The target is an AlpA family transcriptional regulator from Burkholderiales, possibly a single domain of it.

Target sequence: MATHTDTAARVDTAGIAAMLGCTRAHVTDRLTKRPDFPKPFINVSQKMRYWRLGDVQAFLQGKRGTR

Starting antibody Fv, with the heavy (H:) and light (L:) chains each numbered sequentially: VH: QVQLVQSGAEVKKPGSSVKVSCKASGGGLLFHTVSWVRQAPGQGLEWMGGIILLVDMVNYAQKFQGRVTITADESTSTAYMELSSLRSEDTAVYYCARRGPLPHAPEFIDIWGQGTMVTVSS VL: DIQMTQSPSTLSASVGDRVTITCRASQSVSSLLAWYQQKPGKAPKLLIYKASSLQSGVPSRFSGSGSGTEFTLTISSLQPDDFATYYCQQYLGNRWTFGGGTKVEIK

In silico complex, binder last:
């Protein structure tokens, strides 16, 4: 049973790369290094890092400006 | 409204380089893909390359590989295209175009700059 | 790179005509195809994206169809404002190609 680590709608670096239309390397080397990018909620290793999909989506939406 | 404002027309000699700027006003480029497209007089549209600003990923059309450099500055919301070793065949209007926002990139181009005429003559 | 072959290159038509323009890709682009209208001295204007989705503010007489390698732009009843050059553009992946264009002229 998940407490604060619900894995439903989660994304790894490959999933983020697919969302952005870029390579996994661009995600790992550039995007995740940004200070304003959300922290992963599961961070066991470079191969096992997961973000909440909603956090990534909010980051993208919060940086678009207002309607 | 968001507008893409490009730098002014240029007259260049063969063998030189040109650098065209494309500044977003009223919005940003960070969460967008910016493409550069040119059009010679009386000719069709030709994609030169593009950049995903958020991750600094650049792709070039094979025809222009080695002569074109595309960059961007996040802090000024400005993209740049530099074309080197200019020839008379490079005389064209150069457009920048911004695609719809991520994560839906790159589904379509949503706005275009006004175009920059570059004339290459001896 | 994916080649886009657009036909015809020039088309003469009268107001009220049904106009059909075709675009063929050298390999499948799925539905990742756009249509643009361009008038002299102006930047291109997006009409259709995802092969068949009408961009906001574009008249409903414009429609797009197709998937894979064959695509069609249709203007159901040509209006005076529609005399222009039309381009298809594939956007599969991060590499783009435009068709050669179709100039629609008044007969």

Every structure and effect described here is a model's prediction, and none has been checked by experiment.

## Design 1: Aromatics in CDR-H2

What does H:I52P/H:V55W/H:D56Y do? H:Ile52 grazes Leu20 and Gly21 (residues without a prefix are the target's), H:Val55 rests against Cys22 and His26, and H:Asp56 forms a salt bridge with Arg30.

The trio is predicted to impair binding severely, and no reliable pose emerges. Added bulk, a lost charge and a proline-constrained backbone could each contribute.

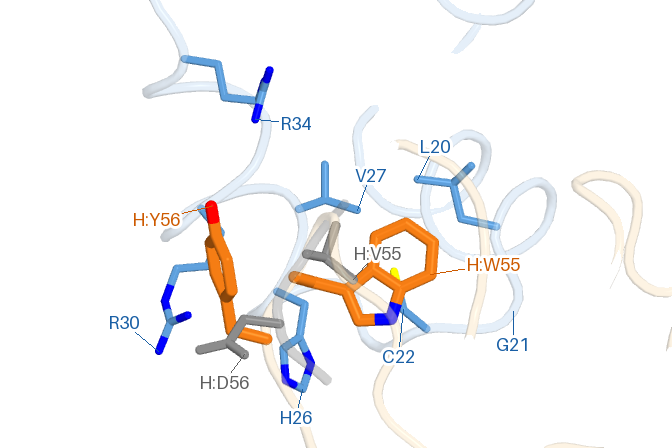
H:V55W and H:D56Y laid onto the earlier pose near Cys22, His26 and Arg30, with old side chains gray, new ones orange and target residues blue. Each close-up shows one of several predicted models, with close polar atoms joined by dashes; the discussion ignores those that don't recur across predictions.

## Design 2: An isomer in CDR-H1

H:Leu30 only brushes Arg34. Does H:L30I suit that spot?

The mutation is predicted to impair binding. Isoleucine does pack against Arg34, but the pose shifts, and H:Leu54 loses Leu20 while H:Pro103 loses Leu60. New contacts elsewhere apparently fail to compensate.

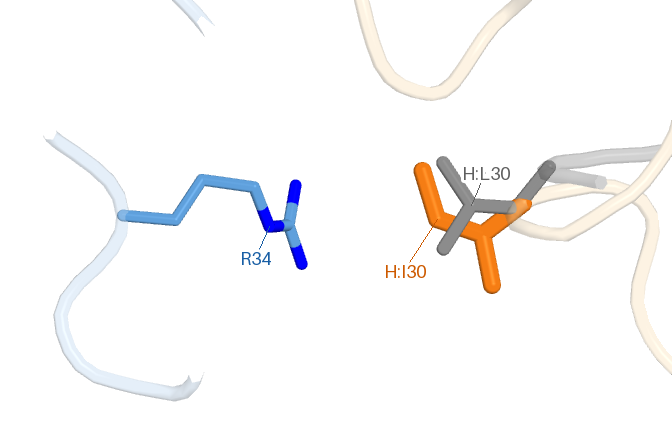
H:L30I beside Arg34.

## Design 3: The light chain's contact

What happens with L:N94S, given that L:Asn94 in CDR-L3 hydrogen bonds to the backbone of Gly21?

Predicted binding is essentially unchanged, and the incumbent, our best design so far, stays. The shorter serine makes no lasting contact, which suggests the hydrogen bond contributes little.

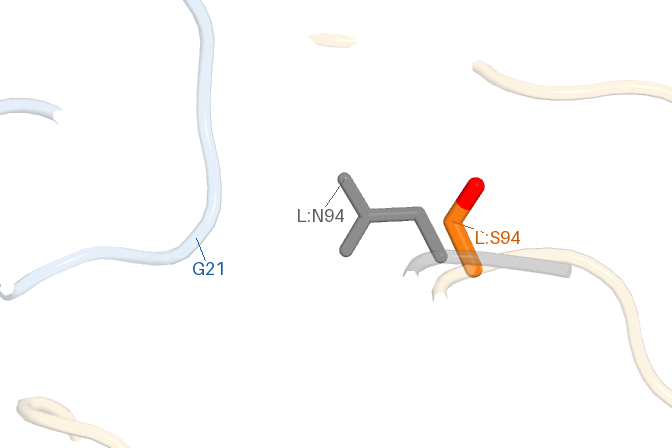
L:N94S beside Gly21.

## Design 4: Tryptophan alone

How does H:V55W fare by itself, replacing the valine that sits against Cys22 and His26?

It is predicted to impair binding drastically, again leaving no trustworthy pose. Tryptophan is probably too large for this space, and it alone could account for design 1.

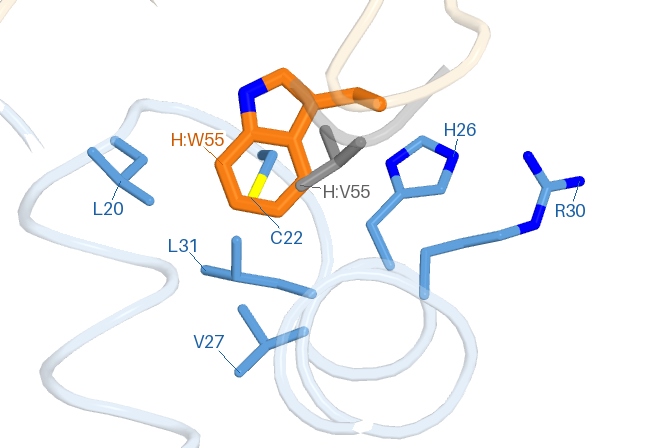
H:V55W among Cys22, His26, Arg30 and Leu31.

## Design 5: Smaller side chains

H:Leu30 skims Arg34, H:Met57 lies against Cys22 and His26, and H:Leu102 in CDR-H3 meets Leu20. What comes of shrinking them with H:L30G/H:M57V/H:L102T?

This is predicted to impair binding greatly. The antibody adopts a different pose, with glycine faintly touching Leu60 through Gly62, valine retaining only His26, and threonine grazing Met19. Lost hydrophobic surface is a plausible cause, though no single mutation can be blamed.

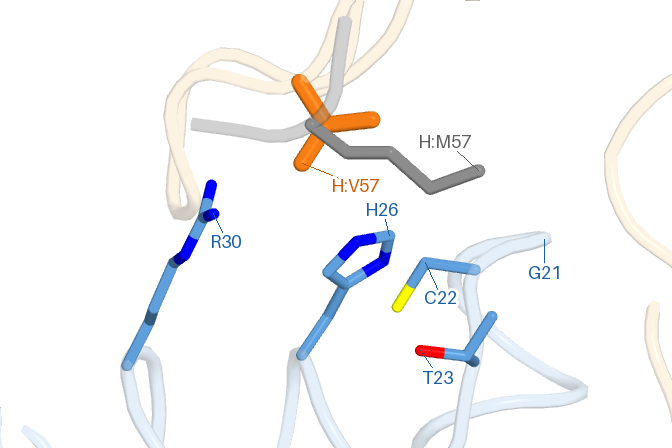
H:M57V near Cys22, Thr23 and His26.

## Design 6: An amide at H:57

H:Met57 packs against Cys22 and His26 without hydrogen bonding. What does H:M57Q change?

Glutamine is predicted to improve binding, and this design becomes the incumbent. It keeps the packing and adds hydrogen bonds to His26 and the Thr23 backbone, while H:Ile52 settles against Cys22. Glutamine has roughly methionine's reach, and its amide tip seems to satisfy polar groups that methionine leaves unused.

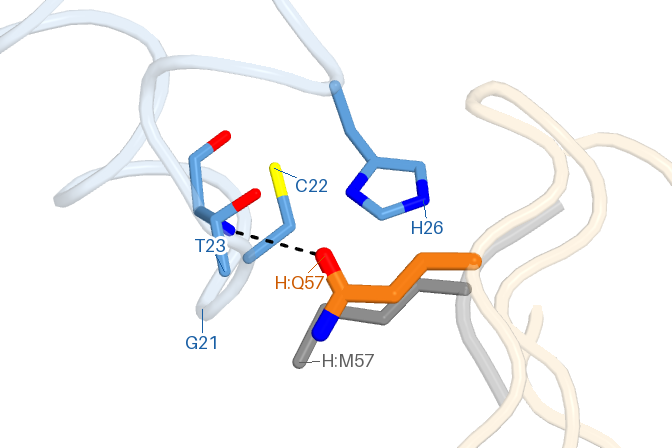
H:M57Q with Cys22, Thr23 and His26.

## Design 7: Changes in CDR-H2 and CDR-H3

H:Ile52 now contacts Cys22, whereas H:Pro106 and H:Phe108 have no stable contact with the target. Where does H:I52L/H:P106Q/H:F108L lead?

The combination is predicted to impair binding. H:Leu52 packs on Leu20 instead of Cys22, and the other new residues stay off the target. The changed packing is a suspect, but so are indirect effects on CDR-H3.

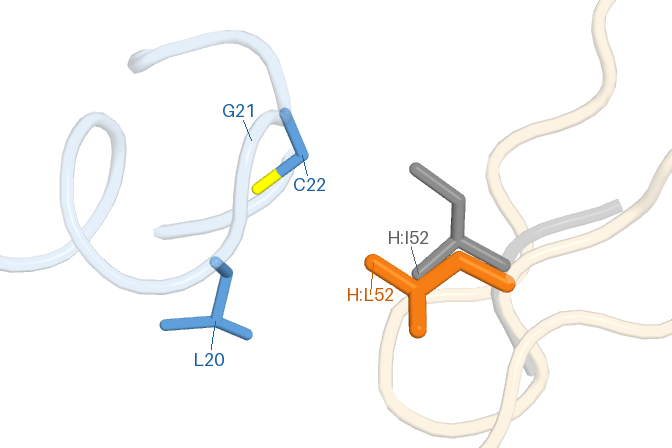
H:I52L near Leu20, Gly21 and Cys22.

## Design 8: A charge at H:102

The side chain of H:Leu102 leans on Leu20, and its backbone hydrogen bonds to Arg64. How does H:L102D compare?

Aspartate is predicted to impair binding. It ends up against Leu60 in a shifted pose that brings some new contacts but breaks the salt bridge between framework residue H:Glu74 and Arg34. A carboxylate is costly to strip of water, and these leucines offer it no compensating partner.

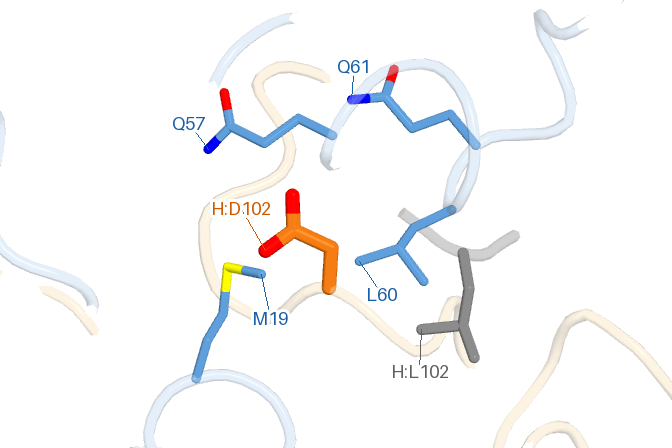
H:L102D near Met19, Gln57 and Leu60, with the old binder laid onto the new pose.

## Design 9: A ring at H:102

What about H:P101N/H:L102F/H:I109L? H:Pro101 rests on Arg64, H:Leu102 touches Leu20 and Arg64, and H:Ile109 makes no steady contact.

Together these are predicted to impair binding. Phenylalanine still reaches Leu20, but the backbone bond to Arg64 disappears, and neither H:Asn101 nor H:Leu109 engages the target. Losing the hold on Arg64, or the proline's rigidity, may matter as much as the larger ring.

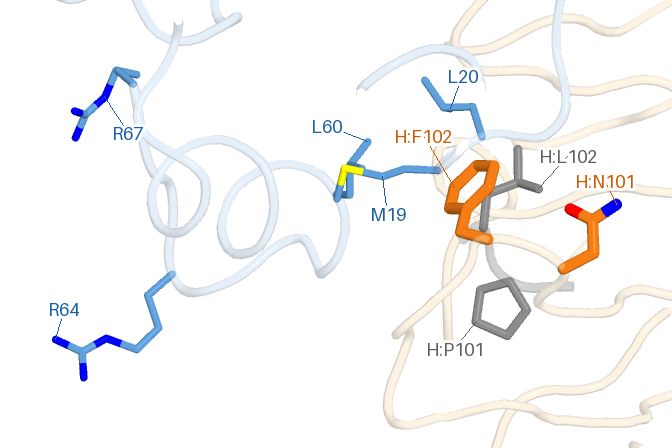
H:L102F and H:P101N near Leu20, Leu60 and Arg64.

## Design 10: Residues off the target

H:His104 and H:Pro106 in CDR-H3 and L:Ser31 in CDR-L1 all lack persistent contacts. Does H:H104P/H:P106Q/L:S31T make a difference?

The set is predicted to improve binding, so it joins H:M57Q in the incumbent. H:Pro104 packs against the helical residues Gln57, Leu60 and Gln61, while H:Gln106 and L:Thr31 remain out of contact. The proline plausibly adds surface and stiffens the loop, but since it is never tried alone, the credit belongs to the set.

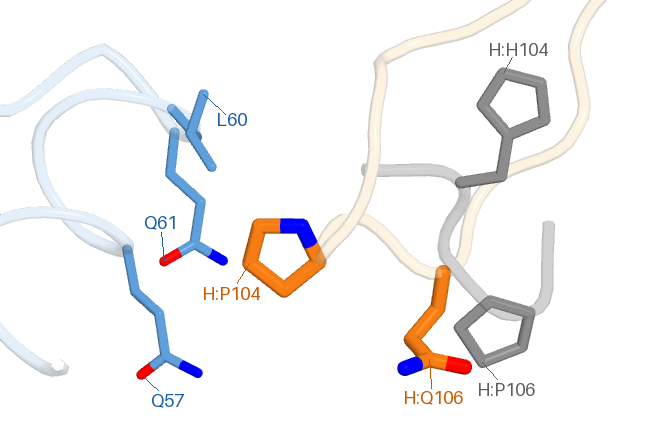
H:H104P and H:P106Q, with Gln57, Leu60 and Gln61 drawn and the old binder laid onto the new pose.

## Design 11: Aspartate in the new loop

In the revised CDR-H3, H:Leu102 still lies against Leu20. How does H:L102D behave here?

This time it is predicted to impair binding sharply. Aspartate finds no steady partner, and H:Pro104 loses Gln57. The leucine's hydrophobic contact may help position the neighboring stretch of loop.

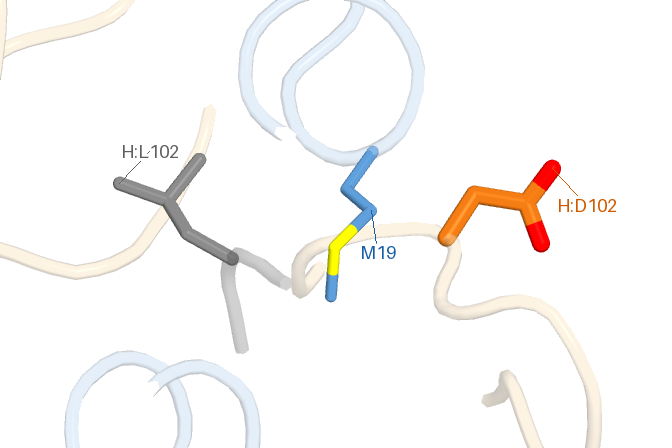
H:L102D near Met19, with the old binder laid onto the new pose.

## Design 12: Leucine alone at H:52

H:Ile52 packs against Cys22. What does H:I52L do without the other mutations of design 7?

Moving that one methyl group is predicted to impair binding severely. Leucine merely grazes Leu20. H:Gln57 trades its hydrogen bonds to Thr23 and His26 for one to the Gly21 backbone, and H:Pro104 loses Leu60. Isoleucine's shape appears to support the interactions around it.

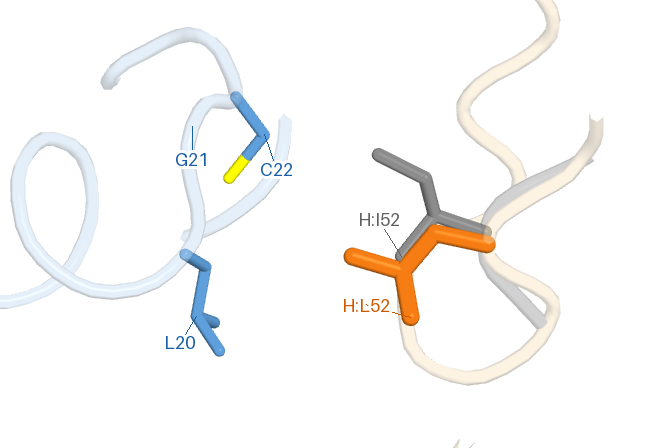
H:I52L beside Leu20, Gly21 and Cys22.

## Design 13: Across the heavy chain's loops

H:Phe31 sits on Phe59 and Leu60, H:Gln57 hydrogen bonds to Thr23 and His26, and H:Pro104 covers Gln57, Leu60 and Gln61 of the target. What follows from H:F31N/H:Q57M/H:P104F?

The model predicts that these impair binding heavily. H:Asn31 bonds to the Leu60 backbone and touches Lys63 and Arg64, but leaves Phe59. Methionine packs without hydrogen bonding, and H:Phe104 has no lasting contact. Design 6 implicates the return to methionine, though the lost packing probably adds to the cost.

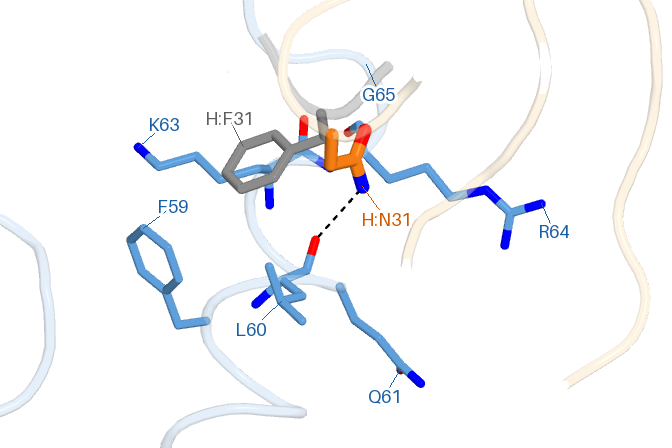
H:F31N near Phe59, Leu60, Lys63 and Arg64.

## Design 14: Leucine at H:103

H:Pro103 rests on Met19. How does the more flexible H:P103L do?

It is predicted to impair binding. Leucine leaves Met19 for the target's Gln57 and Leu60, and H:Pro104 loses its whole patch. The new side chain seems to displace its neighbor rather than extend the interface.

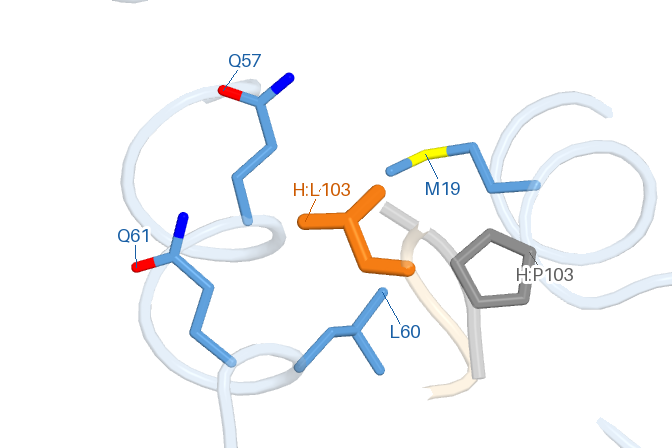
H:P103L among Met19, Gln57, Leu60 and Gln61.

## Design 15: One more carbon at H:55

H:Val55 now nestles among Cys22, His26 and Leu31. What is the effect of H:V55I?

Even this small addition is predicted to impair binding greatly. Isoleucine keeps Cys22 and His26 but loses Leu31, and H:Gln57 gives up both its hydrogen bonding and its contact with Cys22. As with tryptophan, the likely explanation is a site with no room to spare.

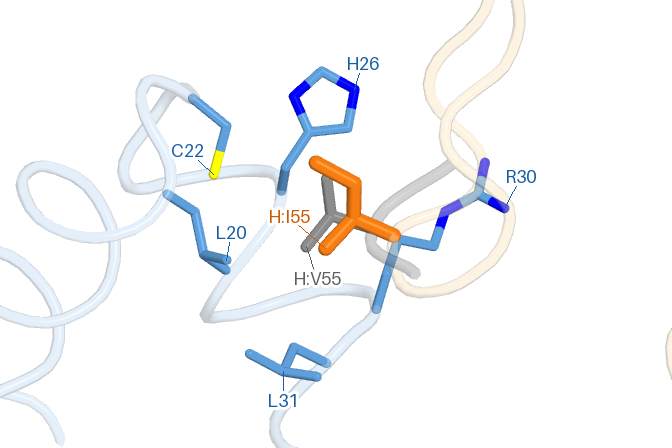
H:V55I among Cys22, His26 and Leu31.

## Design 16: Aspartate with CDR1 changes

H:His32 and L:Ser30 have no steady contacts, while H:Leu102 packs on Leu20. How does H:H32Y/H:L102D/L:S30G turn out?

This design is predicted to impair binding substantially. Tyrosine and glycine stay off the target, and H:Asp102 makes only a backbone-to-backbone hydrogen bond with Met19. Despite new backbone bonds to Arg30, the salt bridges to Arg30 and Arg34 break. Design 11 suggests that aspartate is enough to explain the drop.

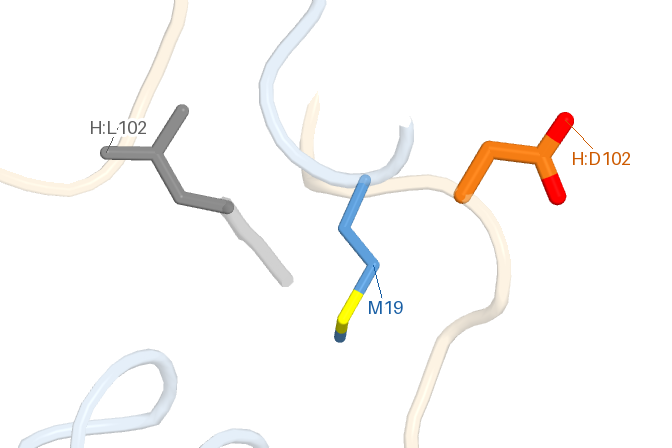
H:L102D beside Met19, with the old binder laid onto the new pose.

## What this target wants

The best design overall is design 10, carrying H:M57Q/H:H104P/H:P106Q/L:S31T. It is predicted to improve binding greatly over the start, with moderate confidence in the modelled interface.

Its sequence: VH: QVQLVQSGAEVKKPGSSVKVSCKASGGGLLFHTVSWVRQAPGQGLEWMGGIILLVDQVNYAQKFQGRVTITADESTSTAYMELSSLRSEDTAVYYCARRGPLPPAQEFIDIWGQGTMVTVSS VL: DIQMTQSPSTLSASVGDRVTITCRASQSVSTLLAWYQQKPGKAPKLLIYKASSLQSGVPSRFSGSGSGTEFTLTISSLQPDDFATYYCQQYLGNRWTFGGGTKVEIK

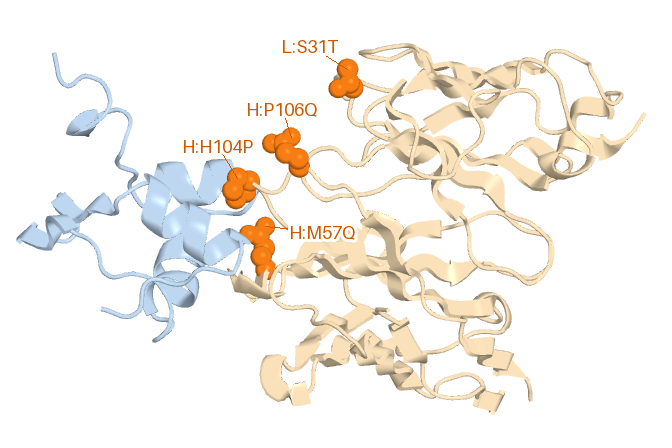
The whole final complex, with the target pale blue, the binder pale orange and the side chains that differ from the start as orange spheres.

The predictions favor a closely fitted CDR-H2: isoleucine at H:52 against Cys22, a small valine at H:55 reaching Leu31, and glutamine at H:57 hydrogen bonding to Thr23 and His26. In CDR-H3 they favor leucine at H:102 on Leu20, proline at H:103 on Met19 and, as part of a set, proline at H:104 against the helix bearing Leu60.

H:Phe31 and H:Leu54 supply hydrophobic packing around Phe59, and the acidic H:Asp56 and H:Glu74 pair with Arg30 and Arg34, although none of these is changed in isolation. The light chain's hydrogen bond to Gly21 looks dispensable.

The predictions argue against extra bulk at H:55, a negative charge at H:102, and treating leucine and isoleucine as interchangeable at H:30 or H:52. They favor added contacts that leave the neighboring ones intact.